# Reshaping a minibinder against an ArsR-type helix-turn-helix protein

The starting design is a 71-residue minibinder that lays two helices against an HTH arsR-type domain-containing protein from the Terrabacteria group. All structures and binding effects here are computed, and none is measured.

Target sequence: MMSKYENYDLAVNEMSEDELSDLADLFKMFSDSTRIKILYDLLEGEKNVGEITKDLGMNQSAISHQLKLLKTSKLIKSRREGKAMIYSLADDHVKTIIATGKEHIEED

Starting binder sequence: SSEEEIDILISLMPLASTMMRIVMRLIQEPKPGEERKKKLRKLYKYAKEMYKAALKLLEEEKEKEEEEEEN

Predicted starting complex, target first:
């Protein structure tokens, strides 16, 4: 009968240094309220920068800056569709963290 | 929706605080070398910053709800 915290403890203790660095980088991307808002917005599906800007009601230049950081960190991906750049979640990083944390913390 | 946003914000704060607690315990063990301790300290720093960012957003949502109730 392990507590929910002991399961996370074992997982972090077993991580390689590269995995710890990746985990720290993931938390870094969630450490800014604008980036959190962008990631939430993209949970609804893929969007271009205009749609994200409209959804958040923020300056487009600020949104574009954060999208570049999120893309460099591989939390989001992009593809070109005509003249527009379409952004979406990279799935493996964002959904796993949110889903795993919510399920284990709230359901226990 | 605003309910989904609040649920996600609520989950980020316990995740962040749990990570901070785990890192504090692991840093104190004799097992980690200096490079591993450095990465654990970075993880703690950003988990703390994530907690603050999520709290800020949750407070913003609470203020919006209070304004709606006053009408």
């Amino acid at each position: 009968m392990m507590s929910k915290y002991e399961n996370y403890d074992l997982a972090v203790n077993e991580m390689s240094e590269d995995e710890l660095s990746d985990l720290a980088d993931l938390f870094k991307m969630f450490s800014d309220s604008t980036r959190i808002k962008i990631l939430y917005d993209l949970l609804e599906g893929e969007k271009n920068v205009g749609e994200i800007t409209k959804d958040l009601g923020m300056n487009q230049s600020a949104i574009s800056h954060q999208l570049k950081l999120l893309k460099t960190s591989k939390l989001i991906k992009s593809r070109r569709e005509g003249k527009a750049m379409i952004y979406s979640l990279a799935d493996d990083h964002v959904k796993t963290i949110i889903a795993t944390g919510k399920e284990h913390i709230e359901e226990d | 929706s605003s309910e989904e946003e609040i649920d996600i914000l609520i989950s980020l704060m316990p995740l962040a605080s749990t990570m901070m607690r785990i890192v504090m315990r692991l840093i104190q063990e004799p097992k980690p070398g200096e490079e591993r301790k450095k990465k654990l300290r970075k993880l703690y720093k950003y988990a703390k910053e994530m907690y603050k960012a999520a709290l800020k957003l949750l407070e913003e949502e609470k203020e919006k709800e209070e304004e709606e109730e006053e009408n």

The binder's first helix runs from target Tyr40 to target Tyr5, Tyr8 and Val12, with a salt bridge from binder Arg25 to target Asp9. The second follows the target from Glu17 to Lys37, gathering binder Leu43, Tyr46, Ala47 and Met50 around target Phe27. Each round makes substitutions in the parent sequence, the best binder so far, and is compared with it.

## Round 1: R21H, I22H, Y46G

Binder Arg21 has no stable contact, Ile22 rests on target Tyr8, Asp9 and Val12, and binder Tyr46 covers target Ala24, Phe27 and Lys28. Assume R21H, I22H and Y46G are introduced. Is binding predicted to drop?

Prediction: Yes, sharply, and the parent stays. No reliable pose emerges. Losing packing on both helices may be responsible, but the substitutions cannot be judged separately.

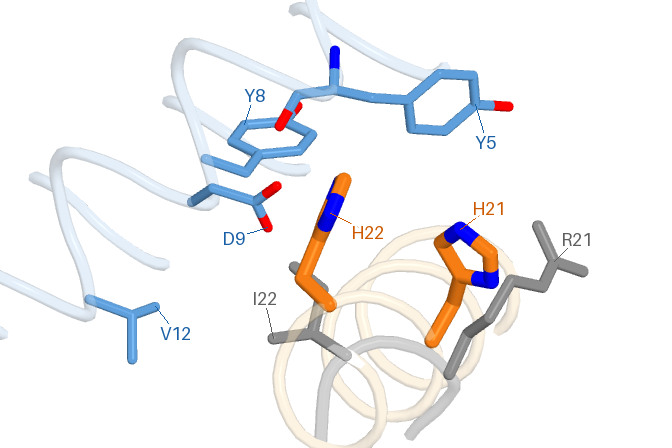
I22H and R21H with target Tyr5, Tyr8, Asp9 and Val12, showing old side chains in gray, new ones in orange and target residues in blue. In every panel, a dashed line is a polar contact in that particular model; the text follows the consensus of the predictions, so the two can differ.

## Round 2: I22V

Valine shortens binder Ile22 where it meets target Tyr8, Asp9 and Val12. What's the binding verdict on I22V?

Prediction: No real change, so the parent is kept. Valine holds the same partners, suggesting that the extra carbon is dispensable. Binder Arg36 gains a salt bridge to target Glu17.

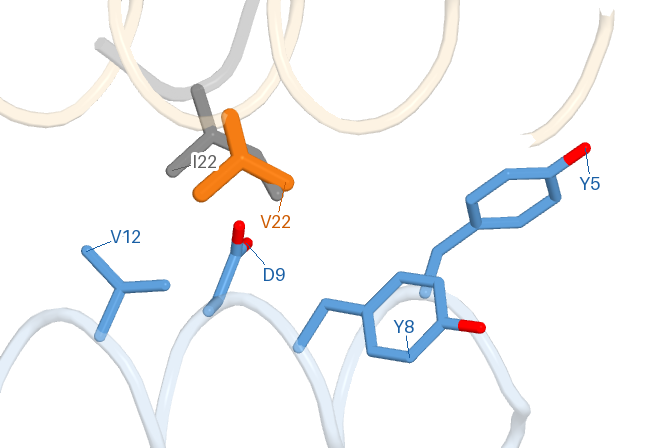
I22V beside target Tyr5, Tyr8, Asp9 and Val12.

## Round 3: I10H, P14V, I22L

Binder Ile10 and Pro14 lack steady contacts, while Ile22 sits on the target's Tyr8 and Val12 patch. Do I10H, P14V and I22L improve affinity?

Prediction: No, computed affinity is steady and the parent remains. Leucine keeps isoleucine's contacts, and the other two still find no lasting partner. Position 22 seems to accept several aliphatic shapes.

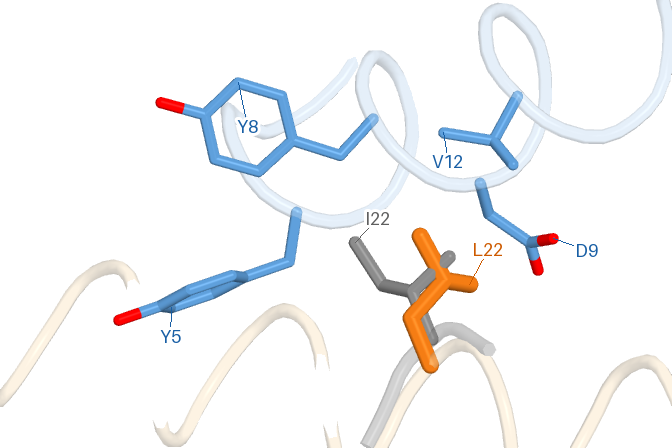
I22L beside target Tyr5, Tyr8, Asp9 and Val12.

## Round 4: I10T, K39Y, M50R

Binder Ile10 has no regular partner, Lys39 lies against target Glu17 and Leu20, and binder Met50 meets target Phe27 and Phe30. Is the I10T, K39Y, M50R variant predicted to be the better binder?

Prediction: No, far worse, and it is dropped. It cannot be placed with confidence. A charged arginine against two phenylalanines is a plausible cause, though the bulky tyrosine could contribute.

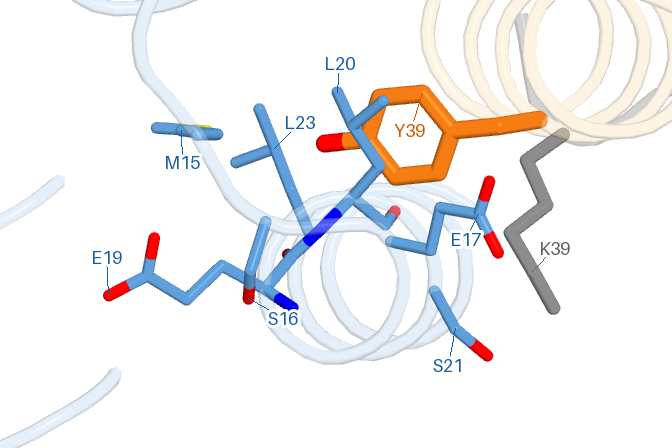
K39Y laid onto the parent's pose, near target Glu17, Leu20 and Ser21.

## Round 5: L12Y, T18F, I22R

On the binder's first helix, Leu12 touches target Phe30 and Ile36, Thr18 touches target Tyr5, and Ile22 touches target Tyr8, Asp9 and Val12. With L12Y, T18F and I22R, would the complex be more or less stable?

Prediction: Much less stable, so the parent stands. There is no dependable pose to inspect. The rings may crowd the interface, or arginine may suit a largely nonpolar patch poorly.

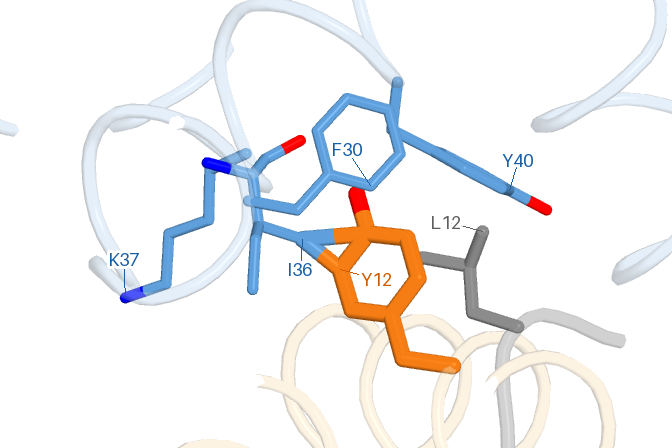
L12Y with target Phe30, Ile36, Lys37 and Tyr40.

## Round 6: T18L, P30Y, K39L

Binder Thr18 contacts target Tyr5, binder Pro30 has no stable partner, and binder Lys39 contacts target Glu17 and Leu20. Suppose T18L, P30Y and K39L go in. Is binding predicted to drop?

Prediction: No, it's predicted to rise, and this becomes the parent sequence. Leu18 adds target Tyr8, Tyr30 reaches target Asn13, and Leu39 adds target Ser21, although binder Met19 and Ile22 shed some contacts. Broader hydrophobic packing probably helps, but no single substitution can take the credit.

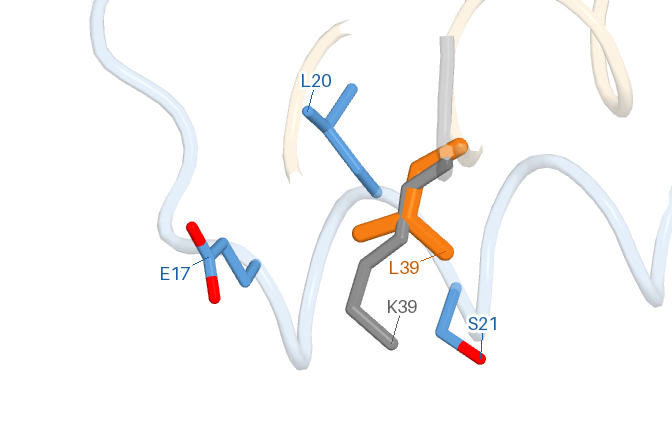
K39L with target Glu17, Leu20 and Ser21.

## Round 7: L12M, I22L, Y46F

In this parent, Leu12 meets target Ile36, Ile22 meets target Tyr8 and Val12, and Tyr46 meets target Ala24, Phe27 and Lys28. What's the verdict on L12M, I22L and Y46F?

Prediction: Unfavorable, with far weaker modelled binding and no trustworthy pose. The parent stays. Since I22L is tolerated in round 3, suspicion falls on the other two or the combination, conservative as they look.

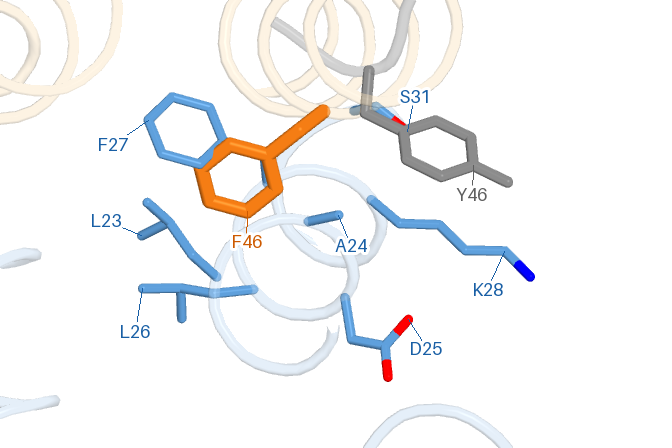
Y46F laid onto the parent's pose, near target Ala24, Phe27, Lys28 and Ser31.

## Round 8: Y46N

A small amide replaces the binder ring that covers target Ala24, Phe27 and Lys28. Does Y46N improve affinity?

Prediction: No, expected affinity is level and the parent is retained. Asn46 still touches target Phe27 and Lys28 and hydrogen-bonds to the Ala24 backbone, while binder Lys42 gains a salt bridge to target Asp25. These polar contacts may offset the missing ring.

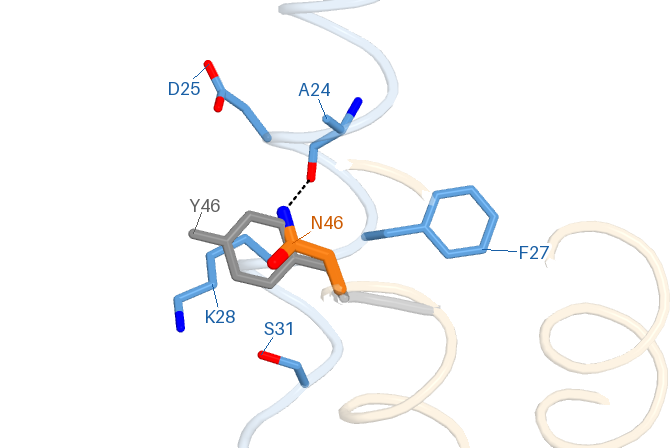
Y46N with target Ala24, Asp25, Phe27 and Lys28.

## Round 9: I8F

Early in the first helix, binder Ile8 nestles against target Tyr40, Leu43 and Ile98. Is the I8F variant predicted to be the better binder?

Prediction: Yes, and it becomes the parent sequence. Phe8 keeps target Tyr40 and Ile98 and trades target Leu43 for Ile36 and Val94. The gain belongs to this substitution alone, probably because the larger ring fills the hydrophobic site better.

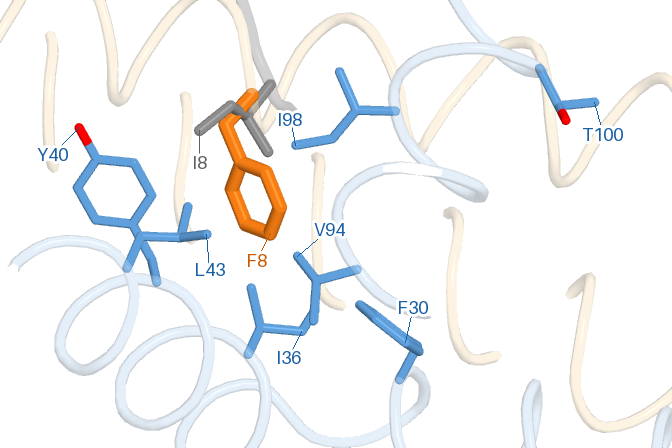
I8F among target Ile36, Tyr40, Leu43, Val94 and Ile98.

## Round 10: L39F, L43V, Y46F

Along the binder's second helix, Leu39 touches target Glu17, Leu20 and Ser21, while Leu43 and Tyr46 share target Ala24 and Phe27. Would L39F, L43V and Y46F make the complex more or less stable?

Prediction: Far less stable, with no convincing pose, so none is kept. Added bulk at 39 and a shorter side chain at 43 may spoil the fit. Y46F, shared with round 7, is also suspect.

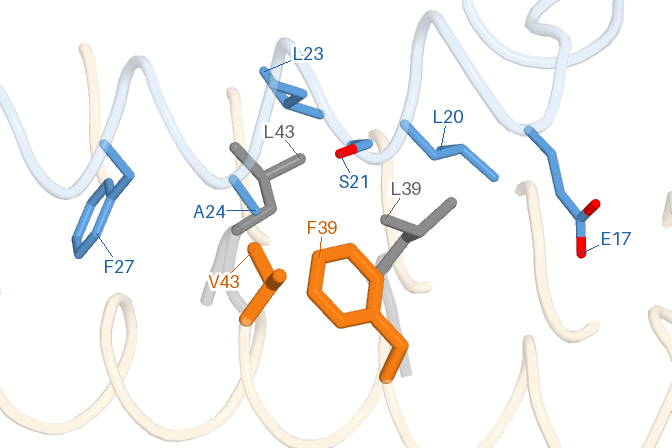
L39F and L43V with target Glu17, Leu20, Leu23, Ala24 and Phe27.

## Round 11: Y46N

With Phe8 in the binder, its Tyr46 still lies over target Ala24, Phe27 and Lys28. Assume Y46N is introduced here. Is binding predicted to drop?

Prediction: No, it stays level, and the parent keeps tyrosine. The hydrogen bond to target Ala24 and the salt bridge to target Asp25 both reappear, again suggesting compensation.

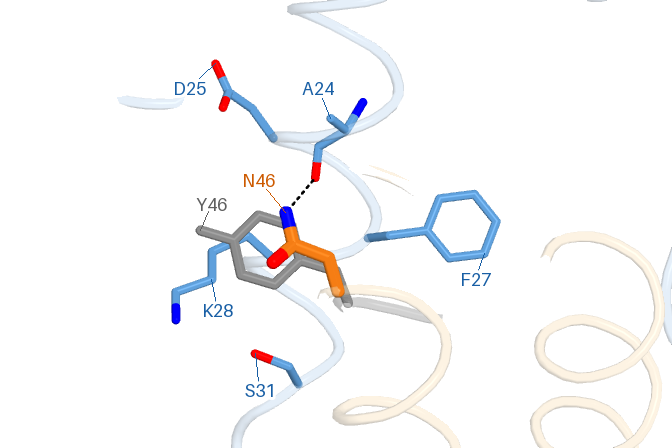
Y46N beside target Ala24, Asp25, Phe27, Lys28 and Ser31.

## Round 12: E4Y, L12I, L39R

The binder's Glu4 grazes target Tyr40, its Leu12 contacts target Phe30 and Ile36, and its Leu39 contacts target Glu17, Leu20 and Ser21. What's the verdict on E4Y, L12I and L39R?

Prediction: Unfavorable, with weaker computed binding, so the parent holds. Tyr4 settles on target Tyr40 and Arg39 forms a salt bridge with target Glu17, but Ile12 loses target Phe30 and Arg39 loses target Ser21. The new contacts apparently fail to repay the lost packing.

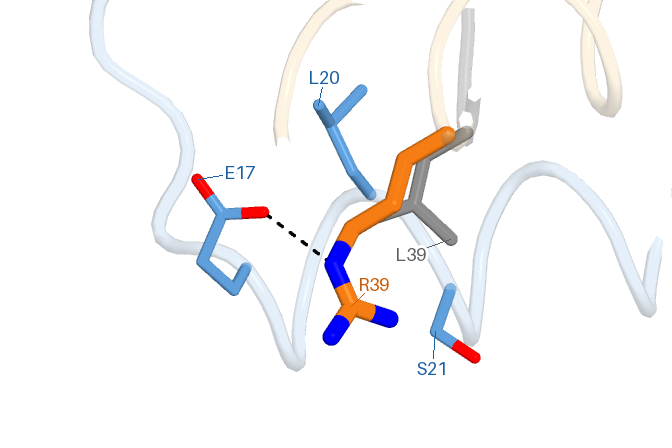
L39R with target Glu17, Leu20 and Ser21.

## Round 13: L26K, R36I, L57F

Binder Leu26 lies on target Asp9, Val12 and Asn13. Binder Arg36 hydrogen-bonds to the target backbone at Val12, Asn13 and Met15, and binder Leu57 meets target Ser33, Ile36 and Lys37. Do L26K, R36I and L57F improve affinity?

Prediction: No, modelled affinity falls steeply and the variant is discarded. Lys26 gains a salt bridge to target Asp9 and hydrogen bonds, but Ile36 of the binder loses arginine's backbone bonds and Phe57 loses target Ser33. Removing the arginine anchor is a likely, though unisolated, cause.

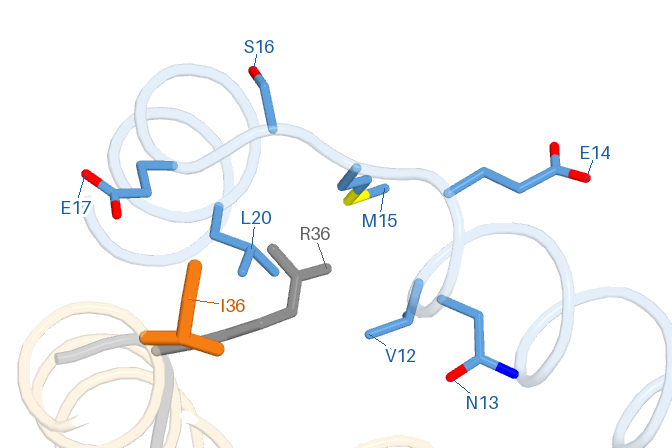
R36I with target Val12, Asn13, Met15, Glu17 and Leu20.

## Round 14: E5F, L15Q, A53V

The binder's Glu5 touches target Tyr40, its Leu15 touches target Phe27, Ile97 and Thr100, and its Ala53 touches target Asp32 and Ser33. Is the E5F, L15Q, A53V variant predicted to bind better?

Prediction: No, it is comparable, and the parent continues. Phe5 adds target Lys37 and Val53 adds target Ser31 and Ile36, while polar Gln15 only brushes its neighbors. Gains and losses may cancel.

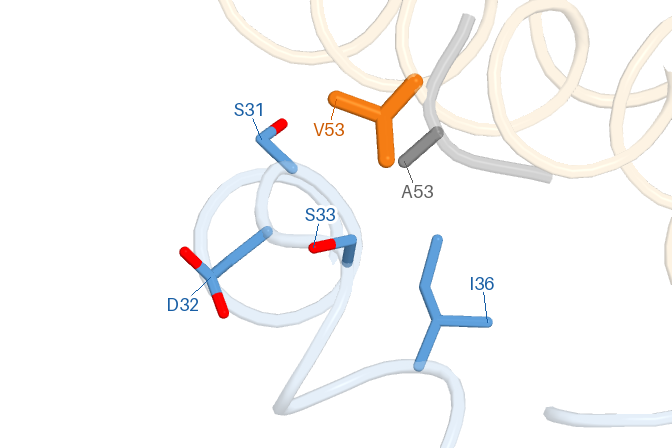
A53V with target Ser31, Asp32, Ser33 and Ile36.

## Round 15: L12I, L18E, L43I

Three binder leucines change: Leu12 on target Phe30 and Ile36; Leu18 on target Tyr5, Tyr8 and His104; and Leu43 on target Leu23, Ala24 and Phe27. With L12I, L18E and L43I, would the complex be more or less stable?

Prediction: Less stable, so the leucines stay. Ile12 loses target Phe30, Glu18 keeps only target Tyr5, and Ile43 exchanges target Phe27 for Leu20. Each gives up an aromatic partner, which plausibly explains the decline.

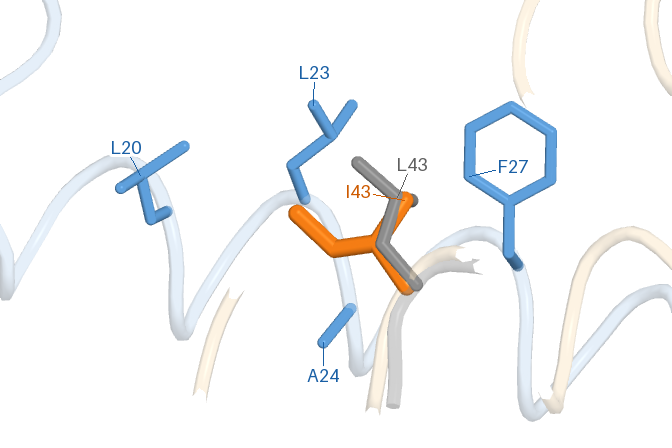
L43I with target Leu20, Leu23, Ala24 and Phe27.

## Round 16: P14G, A53S, A54S

The binder's Pro14 now leans on target His104 and Ile105, its Ala53 meets target Asp32 and Ser33, and its Ala54 skims target Ile36. Suppose P14G, A53S and A54S go in. Is binding predicted to drop?

Prediction: No, it's predicted to rise, and all three are carried forward. Ser53 hydrogen-bonds to the backbone of target Ser31, while Gly14 and Ser54 make only glancing contact. The new bond may help, as may removing a proline from a helix, but their effects are not separated.

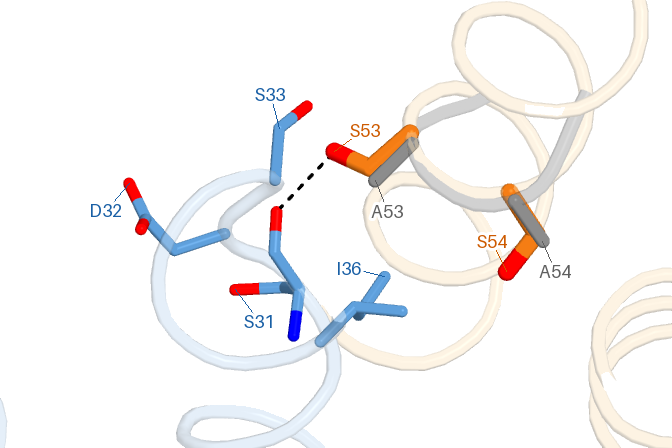
A53S and A54S with target Ser31, Asp32, Ser33 and Ile36.

## Round 17: E35M

Binder Glu35, early in the second helix, only just reaches target Glu17. What's the binding verdict on E35M?

Prediction: No real change, and the parent stays. Met35 lies against target Glu17, but this peripheral contact seems to add little.

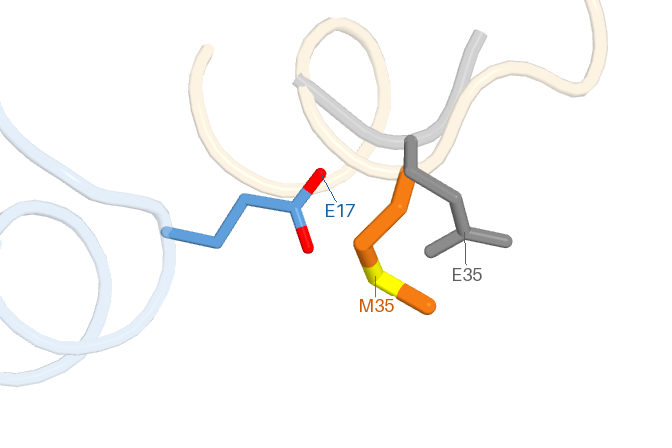
E35M beside target Glu17.

## The resulting design

The best design is that of round 16, carrying I8F, P14G, T18L, P30Y, K39L, A53S and A54S. It is predicted to bind far better than the start, with a confidently modelled interface.

Final binder sequence: SSEEEIDFLISLMGLASLMMRIVMRLIQEYKPGEERKKLLRKLYKYAKEMYKSSLKLLEEEKEKEEEEEEN

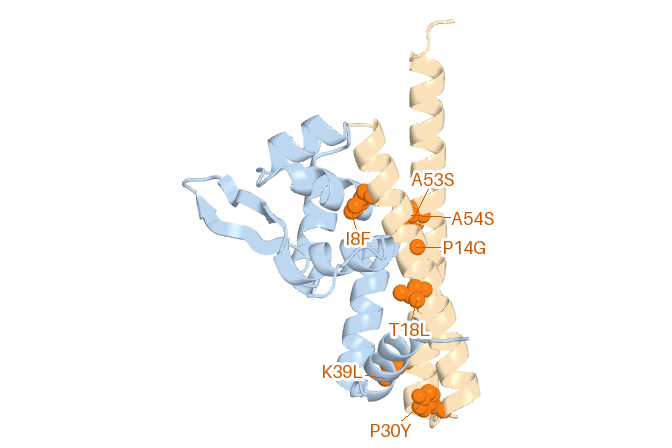
The final complex, with the target pale blue, the binder pale orange and side chains that differ from the start as orange spheres.

## What does this target want from a binder?

The predictions favor a closely fitted hydrophobic face. On the binder's first helix, that means phenylalanine at 8 against target Tyr40 and Ile98, leucine at 12 against target Phe30 and Ile36, leucine at 18 against target Tyr5 and Tyr8, and an aliphatic residue at 22. On the second, it means leucine at 39 over target Leu20, with binder Leu43 and Met50 around target Phe27. Only Phe8 shows a predicted gain in isolation.

Favored designs also bond to the target's backbone through binder Arg36 and Ser53, and carry Gly14 and Tyr30. Binder position 46 accepts tyrosine or asparagine.

The warnings all come from combined substitutions. The predictions disfavor variants that replace binder Leu12 or Arg36, put beta-branched residues at 43, place charges at 18, 22 or 50, use aromatics or arginine at 39, or use glycine or phenylalanine at 46. An added salt bridge does not appear to make up for lost packing together with its surrounding fit, as in round 12, or for a lost backbone anchor, as in round 13.